The target is a nucleotidyltransferase domain-containing protein from Actinomycetota.

Target sequence: MEMNSKQVRAALREAGVGVAYLFGSRARADARPDSDVDIGLLLDEPLGLMGELRLATRISEALQVADVDVVDLSRAPLGLRGRVVQEGRLLLDDDPNRRVAFEVRTRMQYFDEHPTLQRLARAHIAHVAERGLNG

Starting binder sequence: EIDEDELSKKINYEERKRLRKYFKAALKYVKKNGGEEEEIEEFLLEFISASGSDDKIADREFKIFLVRFFRENQ

Backbone model:
């Protein structure tokens, strides 16, 4: 099965998508042949519900798989965006500036949304400051 | 800790995933029994508006609404 096929990229481009990722189990090392196909999209304008349904169907037909999920990452929850940045594989990159901006912003937002990690980092810094950085 | 806004968006994501299953089932029906893809969009929007948020009830009622919609429109 070829996830980067010309047919998949053509479907994405015709829908106005410049950046897309494969994510979920197919992007991880534990994928099975019957695993769902999850595709994340960076979009200036939303496709709308019907646009997403049509695109998913076109990709499902091109790949000859039972189901393809497409997700608008420009409007997705941070947890999902973080998983895509951490585990996803790039399928289409016609707009590298947008791709890099999305990945950088997602990592920065993910760090800001996990205050437990921030508290642990602050406590470690405060502990070092009490003893001195070179003490 | 989980932000309440992130939880709400996660629920909406799961609901969109279910609607995609409905769209594909309607498309299979139309390809097998006749109809226009544009009518599927109209049907699905009406079904979403009528069915509310209960997934189990929505699934059970989906096939009935589908058959009625396409009989009544042709």
């Amino acid at each position: 099965m070829e996830m980067n096929s010309k047919q998949v990229r053509a479907a994405l481009r015709e829908a106005g998508v410049g950046v897309a990722y494969l994510f979920g189990s197919r992007a991880r090392a534990d994928a099975r042949p019957d695993s769902d196909v999850d595709i994340g999209l960076l979009l200036d304008e939303p496709l709308g519900l019907m646009g997403e349904l049509r695109l998913a169907t076109r990709i499902s037909e091109a790949l000859q798989v039972a189901d393809v999920d497409v997700v608008d990452l420009s409007r997705a929850p941070l947890g999902l965006r973080g998983r895509v940045v951490q585990e996803g594989r790039l399928l289409l990159d016609d707009d590298p500036n947008r791709r890099v901006a999305f990945e950088v912003r997602t990592r920065m937002q993910y760090f800001d949304e996990h205050p437990t990690l921030q508290r642990l980092a602050r406590a470690h810094i405060a502990h070092v400051a009490e003893r001195g950085l070179n003490g | 800790e989980i932000d309440e806004d992130e939880l709400s968006k996660k629920i909406n994501y799961e609901e969109r995933k279910r609607l995609r299953k409905y769209f594909k089932a309607a498309l299979k029906y139309v390809k097998k029994n006749g109809g226009e893809e544009e009518e599927i969009e109209e049907f699905l929007l009406e079904f979403i508006s009528a069915s509310g948020s209960d997934d189990k009830i929505a699934d059970r009622e989906f096939k009935i609404f589908l058959v009625r919609f396409f009989r009544e429109n042709q």

Every structure and binding outcome described here comes from computational prediction, not from measurement.

## Trial 1: R20N/F23L

The first template is the starting binder, which has no reliable placement on the target, so no contacts can be assigned to R20 or F23 in its helix 2. R20N/F23L ranks lower and is dropped. The variant cannot be placed either, which leaves the cost of removing a positive charge and an aromatic ring unexplained.

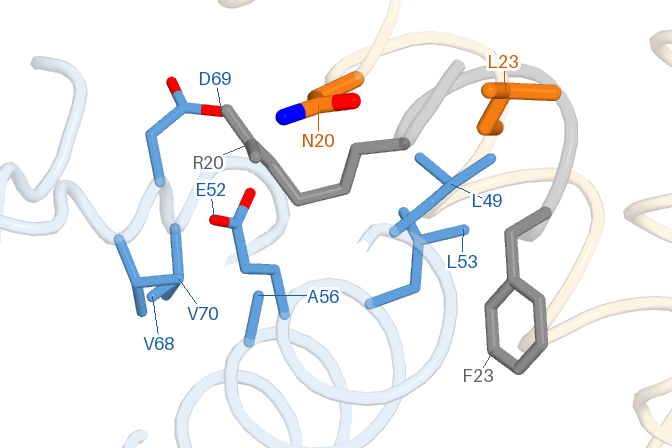
Binder mutations R20N/F23L with target residues including L49, L53 and D69; old side chains are gray, new ones orange and target residues blue. Here and below, any dashes link polar atoms that lie close in one sampled model; a bond that most other predictions lack is treated as absent in the text.

## Trial 2: I11L/K31R

I11L/K31R changes a loop residue and a helix 2 residue of the starting binder, again with no assignable contacts. The variant ranks far higher and becomes the template. It has a defined binding mode, with L11 against target L49 and R31 in a salt bridge with target E61. Leucine's different branching and arginine's broad, far-reaching charged group may both help, but their effects cannot be separated.

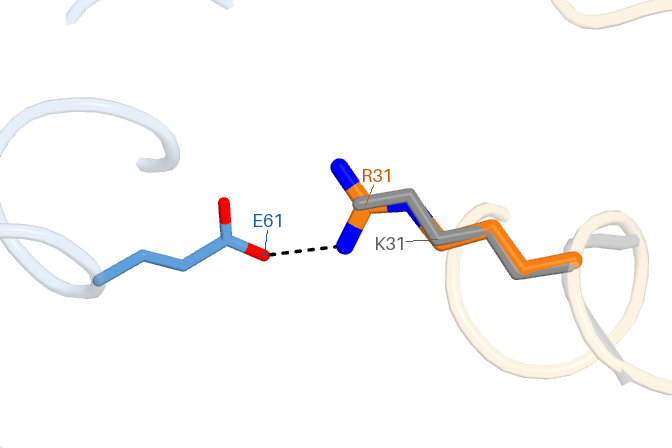
Binder mutation K31R with target E61, the old binder overlaid on the new pose.

## Trial 3: K17Y/R20Y

K17Y/R20Y replaces two basic residues in binder helix 2. K17 lies against target D67. R20 forms salt bridges with target D67 and D69, hydrogen-bonds to the backbone of target V68, and rests on target L53, V68 and D69.

The calculation strongly disfavors the pair, so the template stays. The variant no longer docks convincingly, probably because neutral tyrosines cannot supply the charge that this acidic patch calls for.

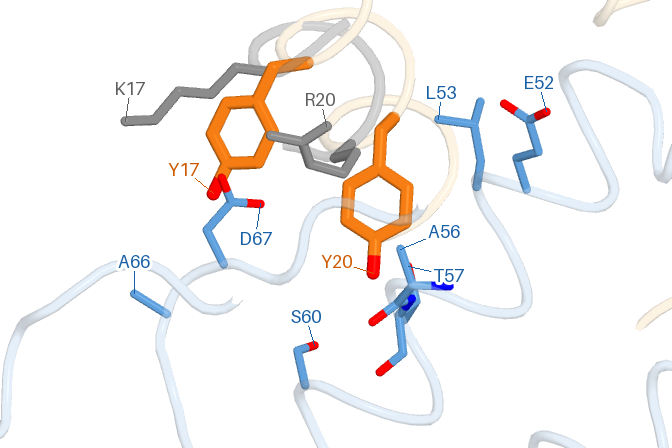
Binder mutations K17Y/R20Y with target residues including E52, L53 and D67.

## Trial 4: E15Q/K28Q/E41D

In the template, binder E15 and K28 have no consistent target contact, while E41 in helix 3 touches target M50 and forms a salt bridge with target R54. E15Q/K28Q/E41D is predicted to boost binding and is carried forward.

Neither glutamine engages the target, D41 keeps the glutamate's contacts, and binder K24 gains a hydrogen bond to target S60. The shorter acid may hold its salt bridge with less loss of flexibility, although the glutamines could contribute indirectly.

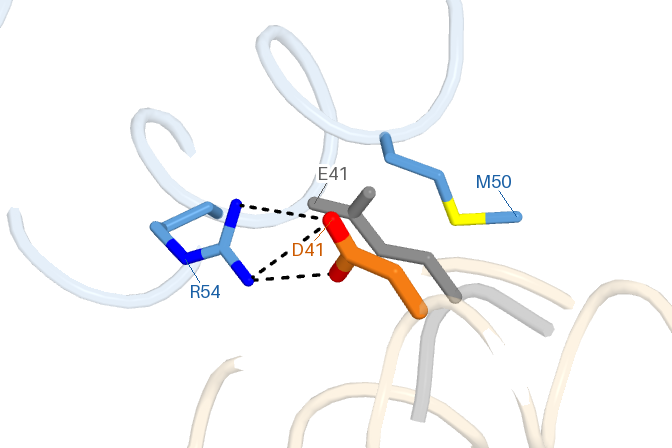
Binder mutation E41D with target M50 and R54.

## Trial 5: E1S/I48L

E1S/I48L alters the binder's first residue, which has no steady partner, and I48 in helix 3, which grazes target L49 and M50. The ranking is essentially unchanged, and the template is kept. Neither new residue holds a target contact, suggesting that the light touch of I48 is dispensable.

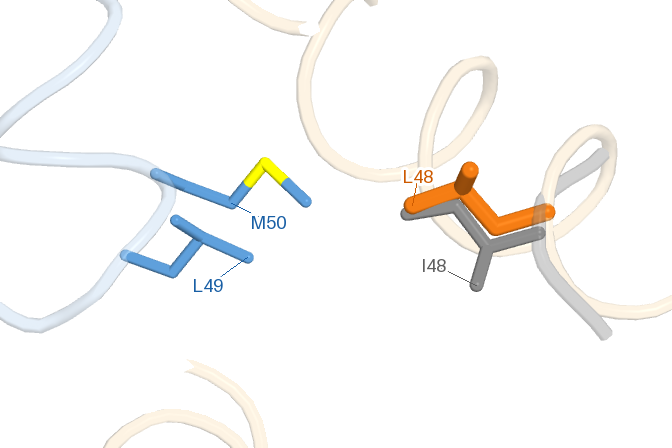
Binder mutation I48L with target L49 and M50.

## Trial 6: E1I/L7W/R31K

Binder E1 is free of steady contacts, L7 in helix 1 just brushes target L49, and R31 pairs with target E61. E1I/L7W/R31K ranks far lower and is discarded.

W7 now rests on target L49 and K31 keeps the salt bridge, so the contacts do not explain the drop. Tryptophan may be too bulky here, or lysine may be a poor substitute for arginine despite its matching charge.

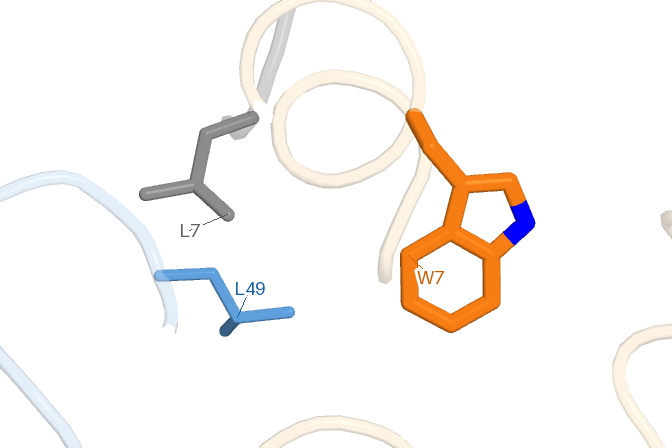
Binder mutation L7W with target L49, the old binder overlaid on the new pose.

## Trial 7: D3Q/R31N/D41Q

D3Q/R31N/D41Q neutralizes three binder charges. D3 has no regular partner, whereas R31 bridges to target E61, and D41 bridges to target R54 while touching target M50. The combination is predicted to diminish binding greatly and is not adopted.

Q41 still touches target M50, but the salt bridges are gone, and neither Q3 nor N31 engages the target. Lost charge pairing is the likely cause, though the share of each position is unknown.

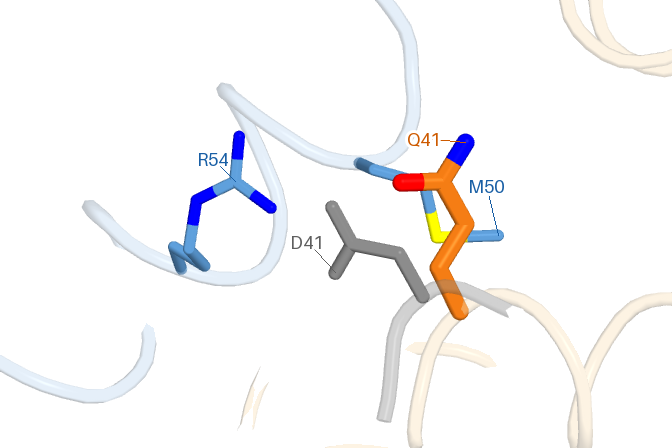
Binder mutation D41Q with target M50 and R54.

## Trial 8: K24H/D41E

Binder K24 lies against target T57 and hydrogen-bonds to target S60, while D41 contacts target M50 and R54. K24H/D41E is disfavored by the calculation, leaving the template in place.

H24 stays on target T57 but hydrogen-bonds to target E61 instead, and E41 keeps the aspartate's contacts. The shorter, mostly neutral histidine may suit this polar site less well, or restoring glutamate may undo part of the gain in trial 4.

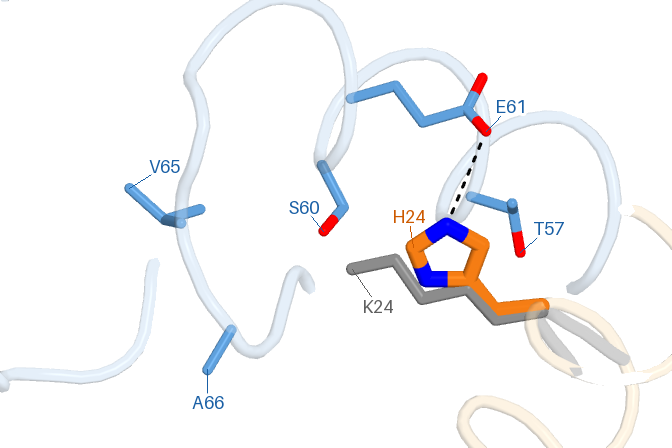
Binder mutation K24H with target T57, S60, E61, V65 and A66.

## Trial 9: E4F/L45F

E4F/L45F puts aromatic rings at binder E4 in helix 1, which has no stable contact in this template, and L45 in helix 3, which sits against target M50. The variant ranks far lower and is set aside.

F4 reaches target L49 and M50, while F45 loses touch with the target. The rings may rearrange the packing around target M50, with the new hydrophobic contact failing to make up for the fit of leucine.

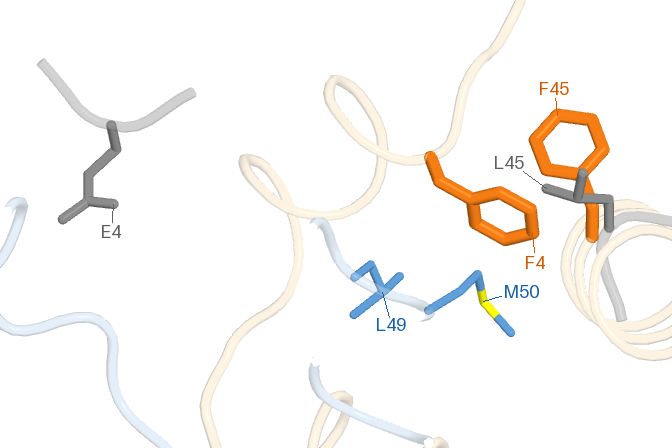
Binder mutations E4F/L45F with target L49 and M50, the old binder overlaid on the new pose.

## Trial 10: L11F/F23Y

Binder L11 contacts target L49, and F23 lies across target L53, R54 and T57. L11F/F23Y leaves predicted binding about the same and is not carried forward.

The new side chains keep the same partners. Elsewhere, binder D5 meets target P46 and binder K24 loses its hydrogen bond to target S60. Both mutated sites seem to tolerate a somewhat larger side chain, unless opposing effects cancel.

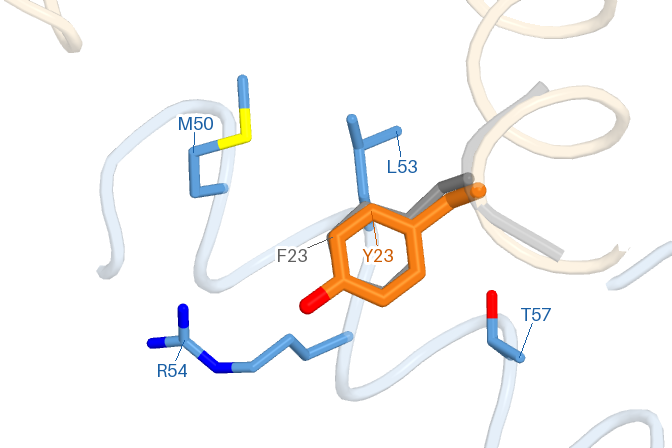
Binder mutation F23Y with target M50, L53, R54 and T57.

## Trial 11: K17H/I48N

In this template, binder K17 forms a salt bridge with target D36 and rests on target D67, while I48 skims target L49 and M50. K17H/I48N is strongly disfavored, and the template stands.

The variant has no dependable binding mode. Since trial 5 tolerates losing the contacts of I48, the missing charge at 17 is a plausible cause. However, asparagine is polar and a poor helix former, so it could do harm that leucine does not.

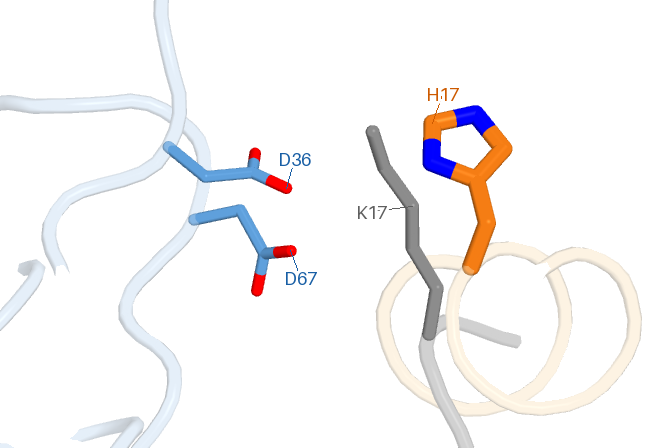
Binder mutation K17H with target D36 and D67.

## Trial 12: E1D/L7K/D41E

E1D/L7K/D41E changes the binder's unengaged E1, its L7 at the edge of target L49, and its D41 against target M50 and R54. The result ranks lower and is dropped.

D1 and K7 make no lasting contact. E41 touches target M50 without the salt bridge to target R54, and binder K24 loses its hydrogen bond to target S60. These polar losses may explain the decline, as may a new charge near a hydrophobic patch.

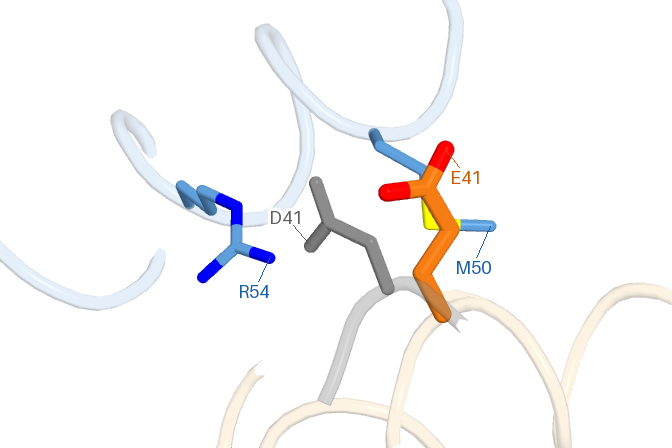
Binder mutation D41E with target M50 and R54.

## Trial 13: R31Y/E37A

Binder R31 forms a salt bridge with target E61, and binder E37 in helix 3 does so with target R58. R31Y/E37A is predicted to diminish binding sharply and is not kept. The variant cannot be placed reliably. Neither replacement is charged, which again suggests that complementary charges help orient the binder along this target helix.

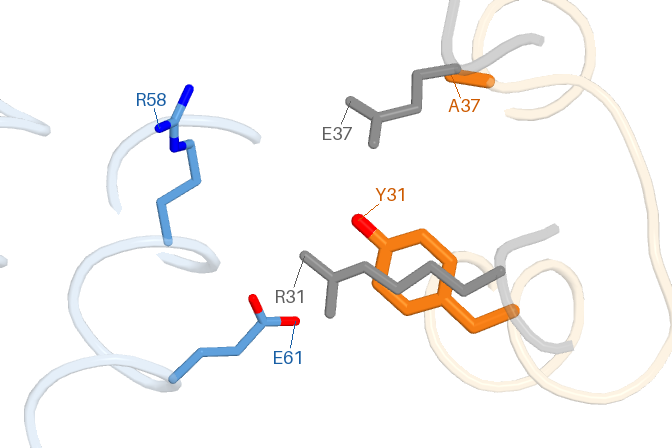
Binder mutations R31Y/E37A with target R58 and E61.

## Trial 14: E1S/L27V

Binder E1 has no persistent contact, and L27 in helix 2 only grazes target T57 and E61. The calculation favors E1S/L27V, which becomes the template.

S1 stays unengaged, V27 settles against target T57, and binder R20 no longer packs against target V68. The smaller valine may let the helices sit together more comfortably. E1S also appears in the neutral trial 5, which points toward L27V without isolating it.

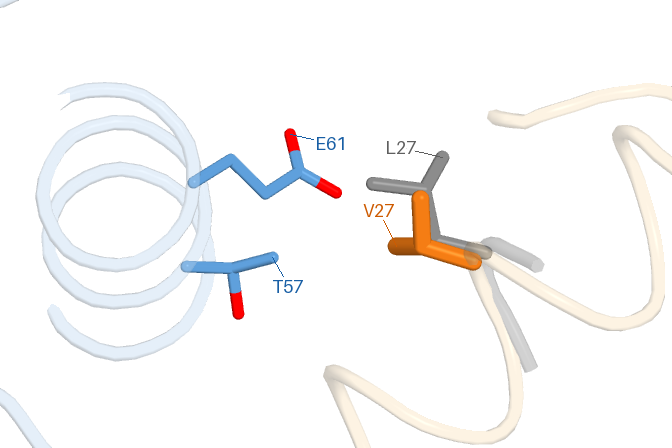
Binder mutation L27V with target T57 and E61.

## Trial 15: Y13P/A58N

Y13P/A58N replaces binder Y13, which lightly touches target D36 from the start of helix 2, and binder A58, a loop residue with no regular partner. The variant ranks higher and is the new template.

Neither new residue holds a target contact. Binder S8 now meets target L49, K24 hydrogen-bonds to the backbone of target A66, and V27 leaves target T57. The benefit is probably indirect: proline often suits the start of a helix and asparagine suits turns, so either could adjust the binder's shape.

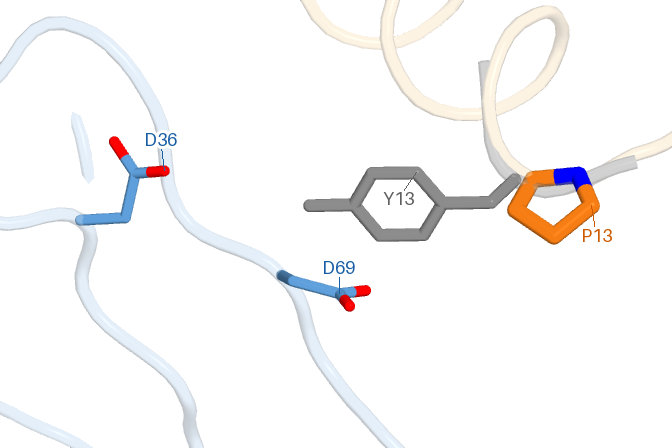
Binder mutation Y13P with target D36 and D69.

## Trial 16: L44T/R60K

Binder L44 in helix 3 sits against target M50, while binder R60 in helix 4 makes no consistent contact. L44T/R60K is predicted to diminish binding, so the template is retained.

T44 still touches target M50, and K60 remains unengaged. Binder L19 and V27 gain contacts with target L49 and T57, respectively, but binder E4 loses a hydrogen bond that it makes in the template to the backbone of target L49. Threonine, smaller and more polar, probably covers the methionine less well.

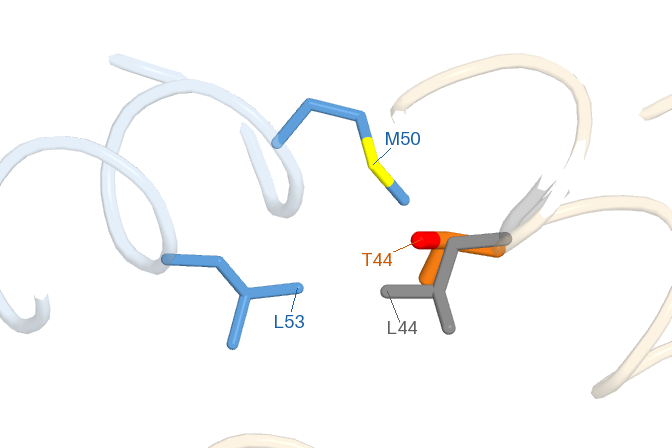
Binder mutation L44T with target M50 and L53.

## Trial 17: E4K/L19F/D41E

Binder E4 lies against target L49 and M50 and hydrogen-bonds to their backbone. L19 touches target L53, and D41 contacts target M50 and R54. E4K/L19F/D41E ranks far lower and is discarded.

K4 loses the glutamate's contacts, whereas F19 and E41 keep their partners and binder R16 gains a salt bridge with target E52. The charge reversal is the likeliest cause. Target L49 and M50 begin a helix, where exposed backbone NH groups suit a carboxylate and offer nothing to lysine.

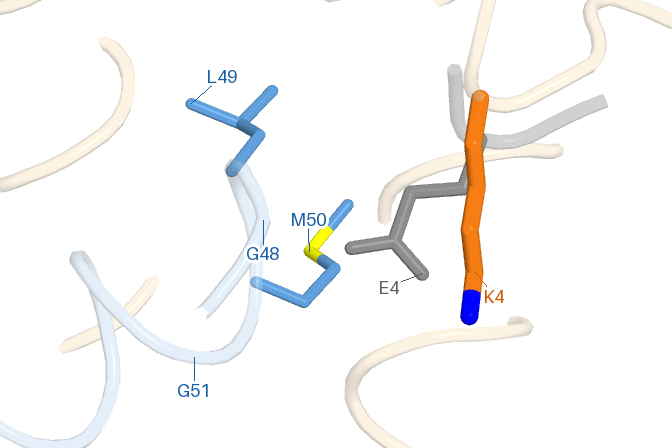
Binder mutation E4K with target G48, L49, M50 and G51.

## Trial 18: E38D/S49A

E38D/S49A changes two residues of binder helix 3 that have no sustained target contact. The calculation shows no clear preference, and the template stays. The new residues are likewise unengaged, and an added contact between binder F23 and target M50 brings no evident benefit.

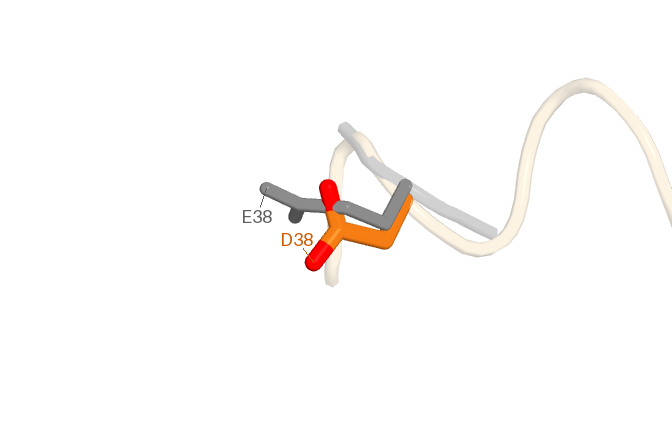
Binder mutation E38D, with no target residue close enough to be drawn.

## The final design and what the target wants

The best design is the one from trial 15, carrying E1S/I11L/Y13P/E15Q/L27V/K28Q/K31R/E41D/A58N. It ranks far higher than the start, and its interface is predicted with confidence.

Final binder sequence: SIDEDELSKKLNPEQRKRLRKYFKAAVQYVRKNGGEEEEIDEFLLEFISASGSDDKINDREFKIFLVRFFRENQ

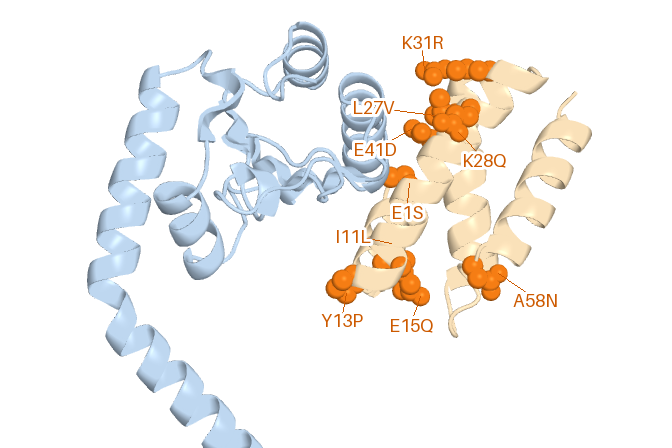
The final complex, with the target pale blue, the binder pale orange and side chains that differ from the start as orange spheres.

The predictions favor hydrophobic cover for target L49, M50 and L53, bordered by matched charges. Because every trial combines mutations, preferences at single positions remain inferences.

Binder S8 and L11 meet target L49, L44 and L45 cover target M50, and L19 and F23 rest on target L53. Leucine appears well suited at 44 and 45, while phenylalanine at 11 and tyrosine at 23 are tolerated together.

Binder helix 2 is favored with basic side chains: K17 for target D36, R20 for target D67 and D69, K24 for target S60 and the A66 backbone, and R31 for target E61. Acids are favored at binder 4, capping the target helix, and at 41, facing target R54. Aspartate is the safer choice at 41, since every variant restoring glutamate ranks lower. Binder P13, V27 and N58 accompany gains and are worth retaining, though they lack steady contacts in the final model.

The predictions argue against neutralizing the salt-bridging residues, reversing the charge at binder 4, placing large aromatics at 7 or 45, and putting polar side chains at 44 or 48.